The target was a putative SnoaL-like aldol condensation-catalyzing enzyme from Eubacteriales.

Target sequence: MTNKEVVAAMYKEFFNDHDVNAALKYVREDYIQHNPGVTQGRAGLMEGFAKKFEVDPTFHLEIKMMIEDGDMIAVYLKNVDPEGNTKCRVVDIYRMEDGKLAEHWDVLQPC

Starting minibinder sequence: QNPRDGLIATPEELATLRLLLDIAKRRGVAGTPPYQKHKRLIDSGKATVRQLRDALMDLMQSIEDDIKARQ

Here is the predicted structure of the unmutated complex.
Amino acid sequence: MTNKEVVAAMYKEFFNDHDVNAALKYVREDYIQHNPGVTQGRAGLMEGFAKKFEVDPTFHLEIKMMIEDGDMIAVYLKNVDPEGNTKCRVVDIYRMEDGKLAEHWDVLQPC
Amino acid sequence: QNPRDGLIATPEELATLRLLLDIAKRRGVAGTPPYQKHKRLIDSGKATVRQLRDALMDLMQSIEDDIKARQ
Repeated sequence: MTNKEVVAAMYKEFFNDHDVNAALKYVREDYIQHNPGVTQGRAGLMEGFAKKFEVDPTFHLEIKMMIEDGDMIAVYLKNVDPEGNTKCRVVDIYRMEDGKLAEHWDVLQPC
Repeated sequence: QNPRDGLIATPEELATLRLLLDIAKRRGVAGTPPYQKHKRLIDSGKATVRQLRDALMDLMQSIEDDIKARQ
């Protein structure tokens, strides 16, 4: 899988299908998180989003743009409600390592 | 409204914009007005959280437009 394909699979399986175990395939165990609302490591990502999906079973992200530069991938996306209305705009940036997500930065813009 | 909108962005909050500026520079858009504007904003040390978010969205769009123009 290419790095772009890995990132796209994470959005589909982990974030949109709410399958936190997808991170075992696509995320490094020592995953570095720069969003202070998410606990460090792959385990912290899985635990945090398992709780988020229980609280919000309609959580859904729409990818708008994906830009690759070497081992860096920047993604512009929208968090949407079930009717397709934008709840939040997001820029995610990932550093890829050995075909897996290794490090993450984001910024959110609520609507 | 985000309650942090009027606050000066911390170095951690600015890290995402710095990374995106690096990506933009390597893709050859460093001479463009959007790149120069957002570079100056970061260098000022006075970017608010709202300005940071607006800069990220604007810069993402600028990179996309440049990619399409080269196709």

Every structure and binding outcome described here was predicted by computation, and none was measured.

## Round 1: Met60 and Glu64

Met60→Ser/Glu64→Ile changed helix 3 of the binder. Met60 had lain across the target's Met65, Ile67, Ala74, Val75 and Tyr76, and Glu64 had touched Met65. The variant ranked lower, leaving the starting design as the incumbent. It could not be placed reliably on the target. Serine was probably too small and polar to cover this hydrophobic patch, although the two substitutions were not separated.

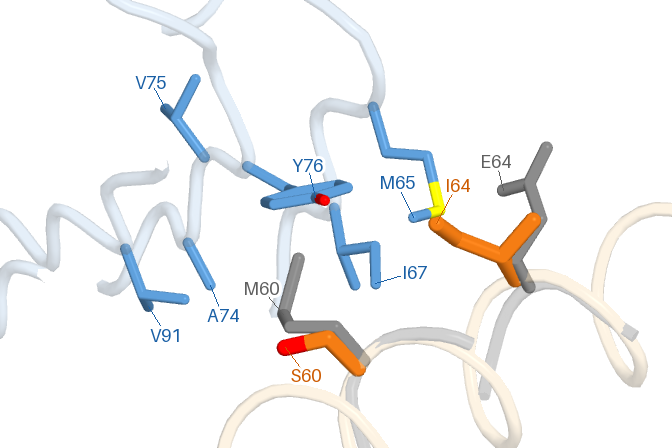
Met60→Ser/Glu64→Ile laid onto the incumbent's pose, with old side chains in gray, new ones in orange, and target residues including Met65, Ile67 and Tyr76 in blue. In every panel, a dashed line is a polar contact in that particular model; the text counts only contacts that most of the models share.

## Round 2: Leu56

Leu56→Tyr replaced a helix 3 residue that rested against target Val107. Predicted binding weakened, and no dependable pose emerged. The larger, more polar ring may have been awkward with this set of neighboring side chains, but there were no contacts to confirm that.

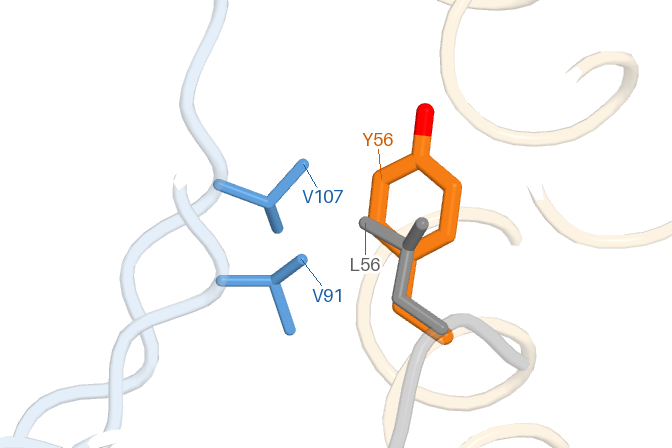
Leu56→Tyr beside target Val91 and Val107.

## Round 3: Thr16, Leu56 and Gln61

Thr16→Phe/Leu56→Phe/Gln61→Ile involved both contacting helices. Thr16, on helix 1, had met the target's Ile93, Trp105 and Val107; Leu56 had shared Val107, and Gln61 had grazed target Met65. The variant ranked lower and its placement was uncertain. Two new rings near Val107 might have crowded each other.

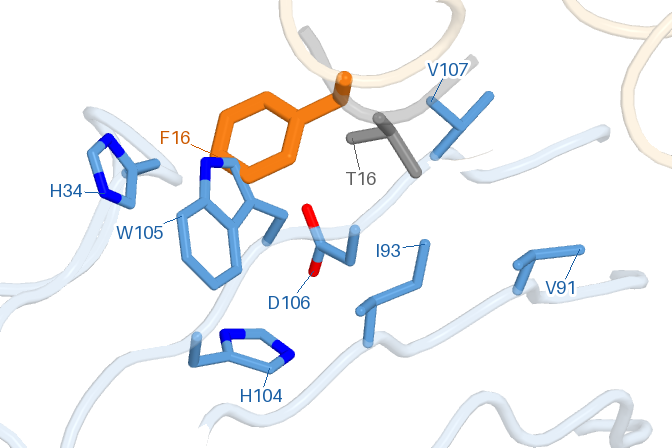
Thr16→Phe laid onto the incumbent's pose, near target Ile93, Trp105 and Val107.

## Round 4: Thr16, Arg26 and Glu64

In Thr16→Trp/Arg26→His/Glu64→Trp, tryptophans replaced the threonine beside target Ile93, Trp105 and Val107 and the glutamate beside target Met65. Arg26, on helix 1, had formed a salt bridge with target Asp69. This design was predicted to bind far worse and had no trustworthy pose. Added bulk at two sites, together with a lost positive charge, was a plausible cause.

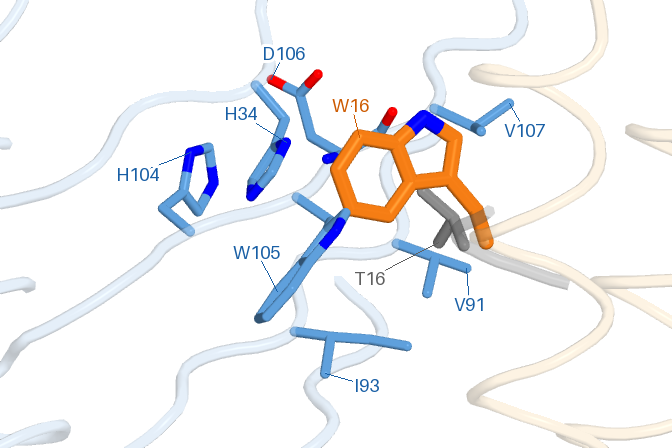
Thr16→Trp superimposed on the incumbent's pose, with target Ile93, Trp105 and Val107.

## Round 5: Arg26 and Met60

Arg26→Lys/Met60→Gly altered the salt-bridge partner of target Asp69 and the methionine covering the patch around target Met65 and Tyr76. The variant ranked far lower, and its contacts could not be assigned. Lysine kept the charge, so suspicion fell mainly on glycine, which removes the side chain and tends to destabilize helices. Neither was tested alone.

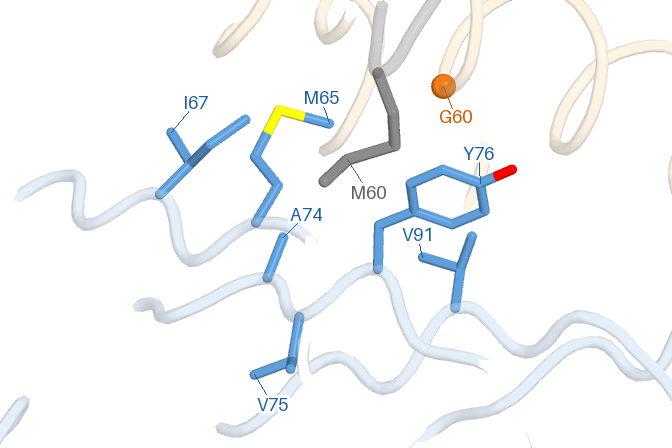
Met60→Gly facing target Met65, Ile67, Ala74 and Tyr76.

## Round 6: Ile23, Asp54 and Glu64

Next came Ile23→Tyr/Asp54→Lys/Glu64→Val. Ile23 on helix 1 had touched target Asp69, while on helix 3 Asp54 had hydrogen-bonded to target Gln109 and Glu64 had met target Met65. The combination was predicted to weaken binding. Without a reliable pose, the effects of the larger ring, the charge reversal and valine's poor helix preference could not be told apart.

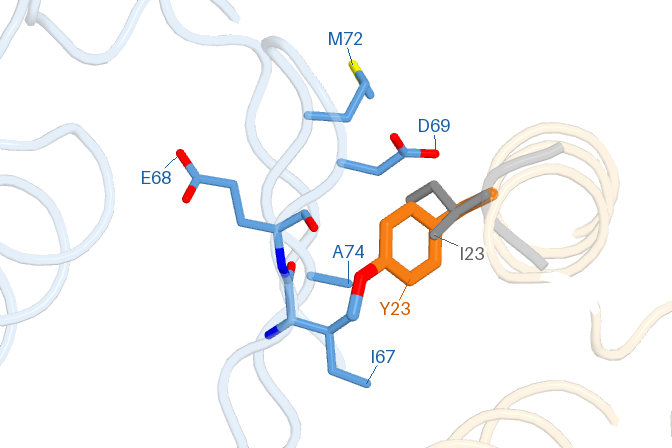
Ile23→Tyr near target Ile67, Asp69 and Met72.

## Round 7: Leu19, Arg27 and Arg53

Leu19→Phe/Arg27→Trp/Arg53→Met replaced a helix 1 leucine nestled against target Met72, Ile93 and Trp105, along with two arginines. Arg27 had hydrogen-bonded to the backbone of target Glu68, and Arg53 to that of target Leu108 while lying along Val107 and Gln109. The design ranked lower and found no well-defined position. Lost hydrogen bonds or added aromatic bulk could have contributed.

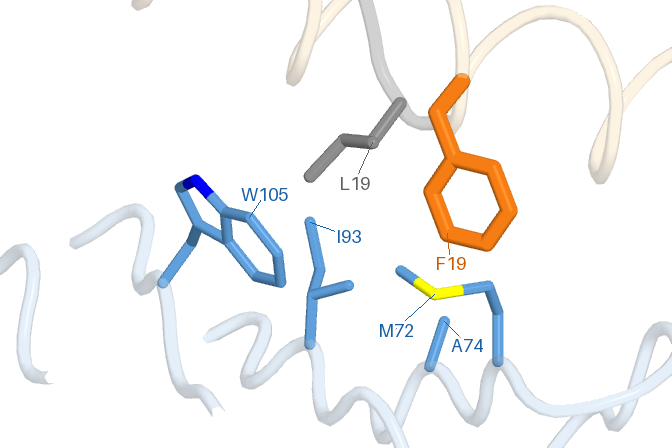
Leu19→Phe among target Met72, Ala74, Ile93 and Trp105.

## Round 8: Ile23, Arg53 and Met60

Ile23→Leu/Arg53→Ala/Met60→Tyr changed residues that had contacted, respectively, the target's Asp69, its strand from Val107 to Gln109, and its patch around Met65 and Tyr76. Binding was predicted to be worse, with the pose unresolved. Tyrosine's hydroxyl may have suited that hydrophobic patch poorly, though the other substitutions could not be excluded.

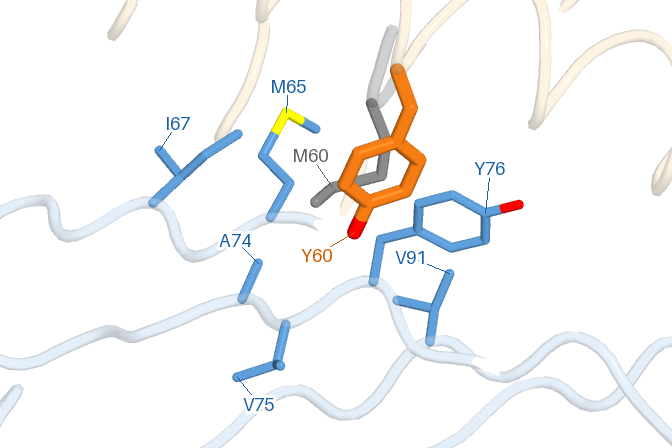
Met60→Tyr opposite target Met65, Ile67, Tyr76 and Val91.

## Round 9: Leu20 and Ile63

Before Leu20→Met/Ile63→Glu, Leu20 on helix 1 had only brushed target Ala74 and Ile93, and Ile63 on helix 3 had leaned on target Ile67. The variant ranked about level with the incumbent and was not kept. In a shifted pose, Met20 reached target Val91 and Ile93, and Glu63 met target Met65. Binder Met57 gained contacts while Thr16, Ile23 and Met60 lost some, so the changes may have cancelled.

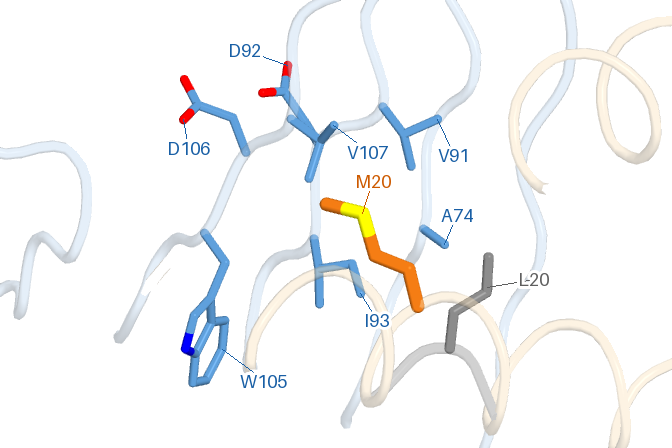
Leu20→Met near target Ala74, Val91 and Ile93.

## Round 10: Leu56 and Gln61

Leu56→Gly/Gln61→Ser shortened the leucine on target Val107 and the glutamine at the edge of target Met65. Predicted binding was essentially unchanged, and the incumbent stayed. Gly56 made only marginal contact with target Val91, as did Ser61 with target Tyr76. Leucine's side chain was apparently dispensable here, perhaps because binder Arg53 and Met57 adjusted their packing.

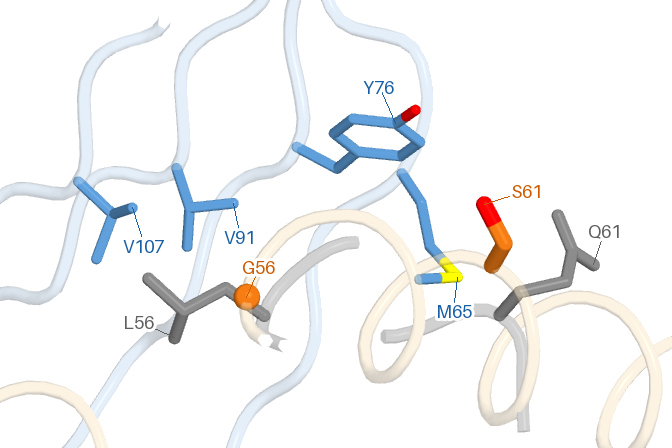
Leu56→Gly/Gln61→Ser with target Met65, Tyr76, Val91 and Val107.

## Round 11: Ala15, Ile23 and Met60

Ala15→Trp/Ile23→Arg/Met60→Phe enlarged an alanine that skimmed target Trp105, the isoleucine on target Asp69 and the methionine on the hydrophobic patch. The ranking hardly moved, and nothing was carried forward. The binder shifted, with Trp15 hydrogen-bonding to target Asp69 and lying against Met72, Ile73 and Ile93. Arg23 met target Ile67, and Phe60 covered target Met65, Ile67, Tyr76 and Val91. A nonpolar ring at position 60 thus seemed acceptable in this company, while contacts lost by binder Thr16 and Leu19 may have offset the gains.

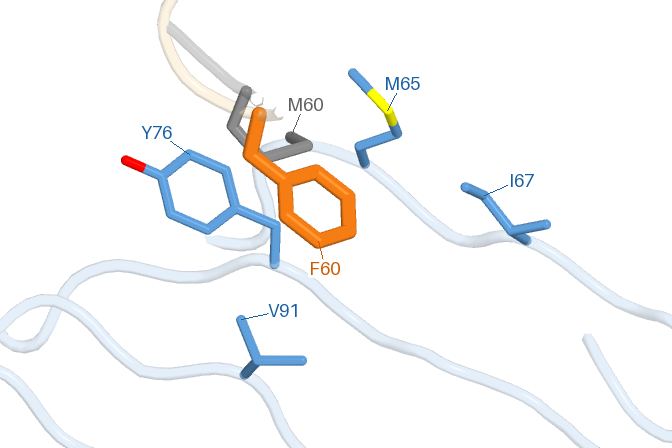
Met60→Phe with the old binder laid onto the new pose, beside target Met65, Ile67, Tyr76 and Val91.

## Round 12: Arg26, Arg53 and Asp54

Arg26→Glu/Arg53→Lys/Asp54→Asn exchanged the binder's polar partners for target Asp69, the Leu108 backbone and Gln109. It ranked below the incumbent and yielded no credible pose. Repulsion between the new Glu26 and target Asp69 was a reasonable explanation, though unproven.

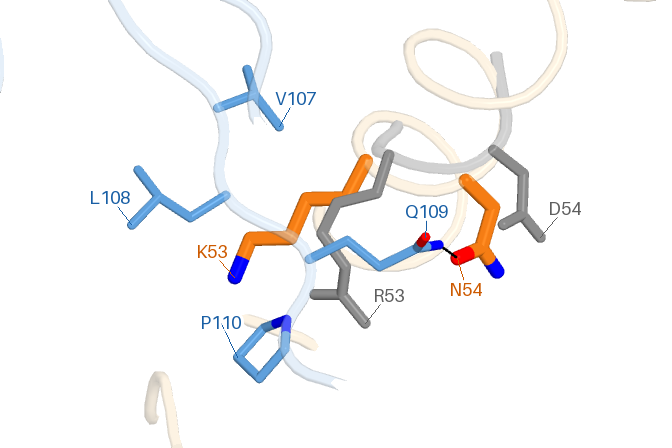
Arg53→Lys/Asp54→Asn along target Val107, Leu108, Gln109 and Pro110.

## Round 13: Arg27, Asp54 and Leu56

Arg27→Lys/Asp54→Asn/Leu56→Tyr changed the residues contacting the target's Glu68 backbone, Gln109 and Val107, respectively. The variant was predicted to bind about as well as the incumbent, which remained. Each new residue preserved its predecessor's contact, and Lys27 also reached target Ile67. Since Tyr56 alone had ranked lower in round 2, its effect appeared to depend on the accompanying substitutions.

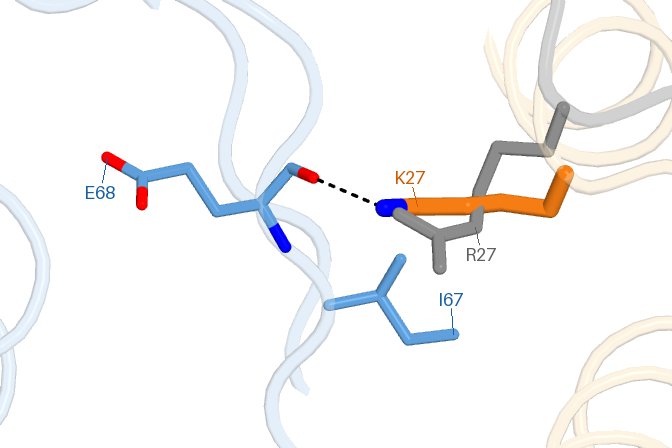
Arg27→Lys next to target Ile67 and Glu68.

## Round 14: Ile23

Ile23→Tyr was tried alone, replacing the isoleucine against target Asp69. It was predicted to weaken binding, and the model gave no firm placement. Flexible arginine had been tolerated here in round 11, so the rigid ring may have mattered more than size. This substitution could also account for some of the loss in round 6.

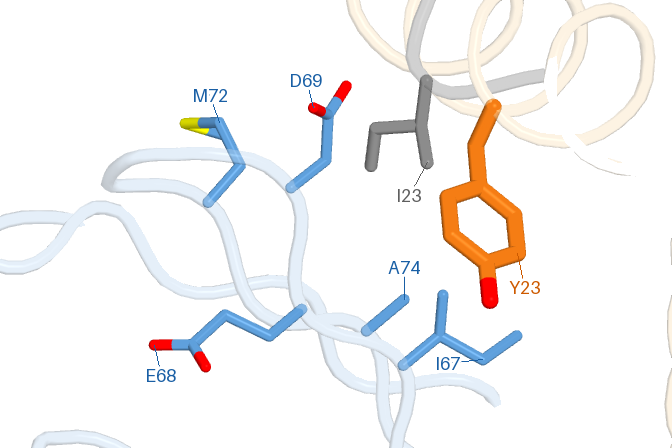
Ile23→Tyr with target Ile67, Glu68, Asp69, Met72 and Ala74.

## Round 15: Met60

Met60→Trp put the largest side chain where methionine had spanned target Met65, Ile67 and Ala74 through Tyr76. The design ranked lower, with no interpretable pose. Together with the earlier variants, this suggested that the patch took a moderately large nonpolar residue and that an indole was too broad.

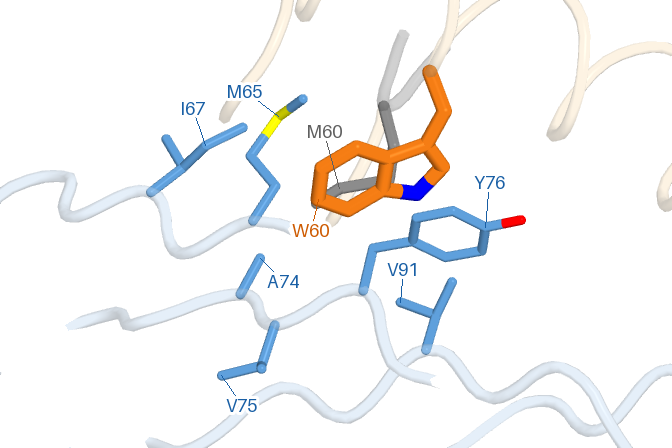
Met60→Trp over target Met65, Ile67, Ala74 and Tyr76.

## Round 16: Arg53

Arg53→Thr shortened the helix 3 residue that had lain along target Val107 and Gln109 and hydrogen-bonded to the Leu108 backbone. The variant ranked far higher and became the incumbent. Thr53 sat against target Arg89 and Gln109. Binder Asp5 gained a hydrogen bond to target Gln109, Glu12 reached target Pro36, and Leu20 settled on target Ile93, while Arg27 lost its backbone hydrogen bond.

Removing a long cationic side chain near target Arg89 may have relieved crowding or repulsion. Methionine and alanine had also removed that charge, but only alongside other substitutions that could have masked a benefit.

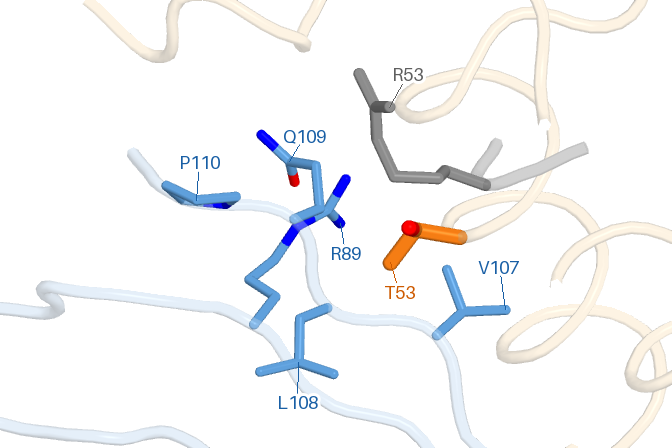
Arg53→Thr beside target Arg89, Val107, Leu108 and Gln109.

## Round 17: Leu20 and Arg27

Leu20→Ala/Arg27→Ala trimmed helix 1 of the Thr53 design, in which Leu20 touched target Ile93 and Arg27 formed a salt bridge with target Asp69. The pair was predicted to strengthen binding greatly, and both were carried forward. The alanines themselves scarcely reached the target, but the pose moved. Binder Leu17 met target Val107 and Ile23 met target Ile67 and Ala74, while contacts from binder Asn2, Asp5 and Glu12 were lost. Smaller side chains probably let the helix sit differently against the strands, though neither alanine could be credited alone.

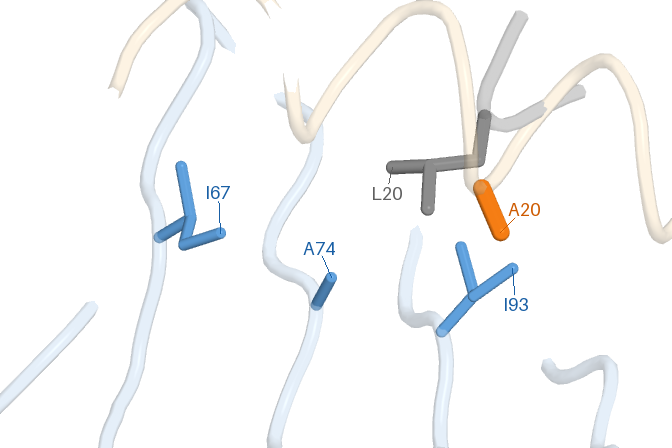
Leu20→Ala facing target Ile67, Ala74 and Ile93.

## Round 18: Glu64

Glu64→Leu replaced a glutamate that now rested on target Lys64 and Met65. The ranking stayed about the same, so glutamate was retained. Leu64 kept both contacts and added target Tyr76, and the binder's own Ile67 reached target Met65. The extra nonpolar contact may have merely compensated for losing a negative charge near the target lysine.

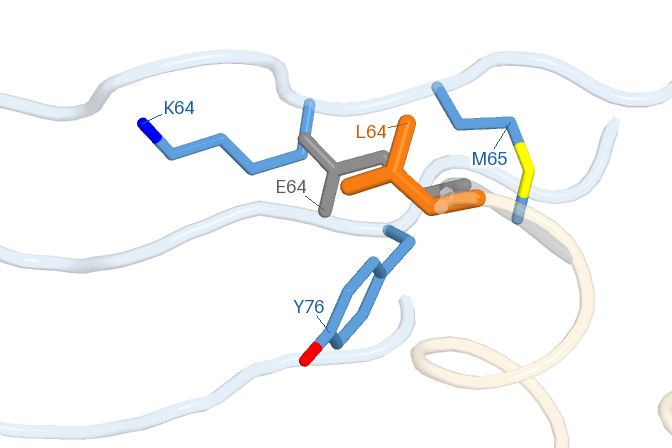
Glu64→Leu against target Lys64, Met65 and Tyr76.

## Round 19: Ala15, Leu17 and Arg26

Ala15→His/Leu17→His/Arg26→Lys lay entirely on helix 1. Ala15 had lacked a consistent contact, Leu17 had touched target Val107, and Arg26 had formed a salt bridge with target Asp69. The variant ranked higher and replaced the incumbent. His15 grazed target Trp105, His17 stayed on Val107, and Lys26 touched Asp69 without the salt bridge. Binder Leu19 lost its contact with target Ile93. These contacts did not explain the gain.

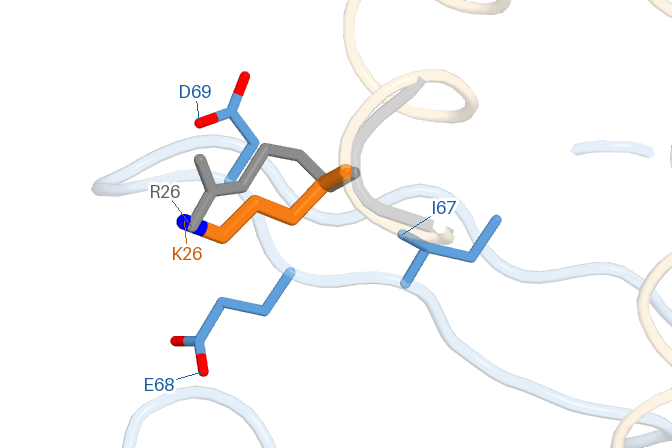
Arg26→Lys near target Ile67, Glu68 and Asp69.

## The best design

The round 19 variant was the best overall, ranking far higher than the start with a confidently predicted interface. It carried Ala15→His/Leu17→His/Leu20→Ala/Arg26→Lys/Arg27→Ala/Arg53→Thr.

Final sequence: QNPRDGLIATPEELHTHRLALDIAKKAGVAGTPPYQKHKRLIDSGKATVRQLTDALMDLMQSIEDDIKARQ

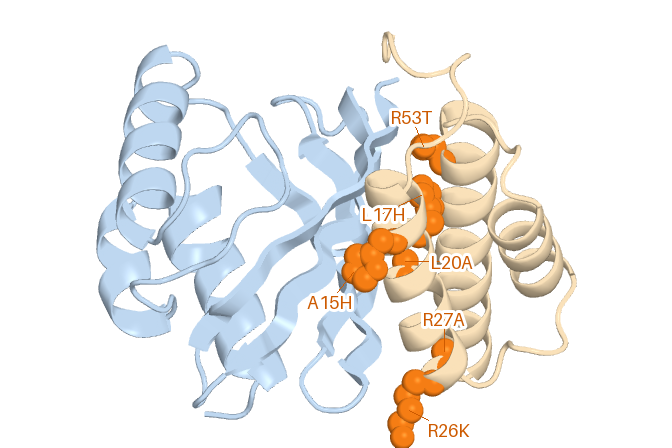
The whole final complex, with the target in pale blue, the binder in pale orange and side chains that differ from the start as orange spheres.

## What the predictions favored

The predictions favored two helices presenting mostly nonpolar side chains to the target's strands. On helix 3, Met57 spread over the target's Tyr76, Arg89 through Val91, Val107 and Gln109, and was never varied. Met60 covered target Met65, Tyr76 and Val91; phenylalanine was tolerated there in one combination, whereas designs with glycine, serine, tyrosine or tryptophan ranked lower. On helix 1, Thr16 and Leu19 met target Trp105, and the aliphatic Ile23 lay across target Ile67, Asp69, Met72 and Ala74.

Around this core, the predictions favored short side chains: threonine at binder position 53, near target Arg89 and Gln109, and alanines together at 20 and 27. Polar residues completed the edge, with Asp54 and Gln61 hydrogen-bonding to target Gln109 and Tyr76, and a basic residue at 26 facing target Asp69. Binder positions 56, 61, 63 and 64 accepted changes in some settings without a clear gain.

The changes to avoid, according to the predictions, were tyrosine at 23 and tryptophan at 60. On the weaker evidence of combined substitutions, so were tiny residues at 60, aromatic rings at 16 or 19, and an acidic residue at 26. Extra contacts alone did not ensure a higher rank, and the largest gains in predicted binding came from making side chains smaller.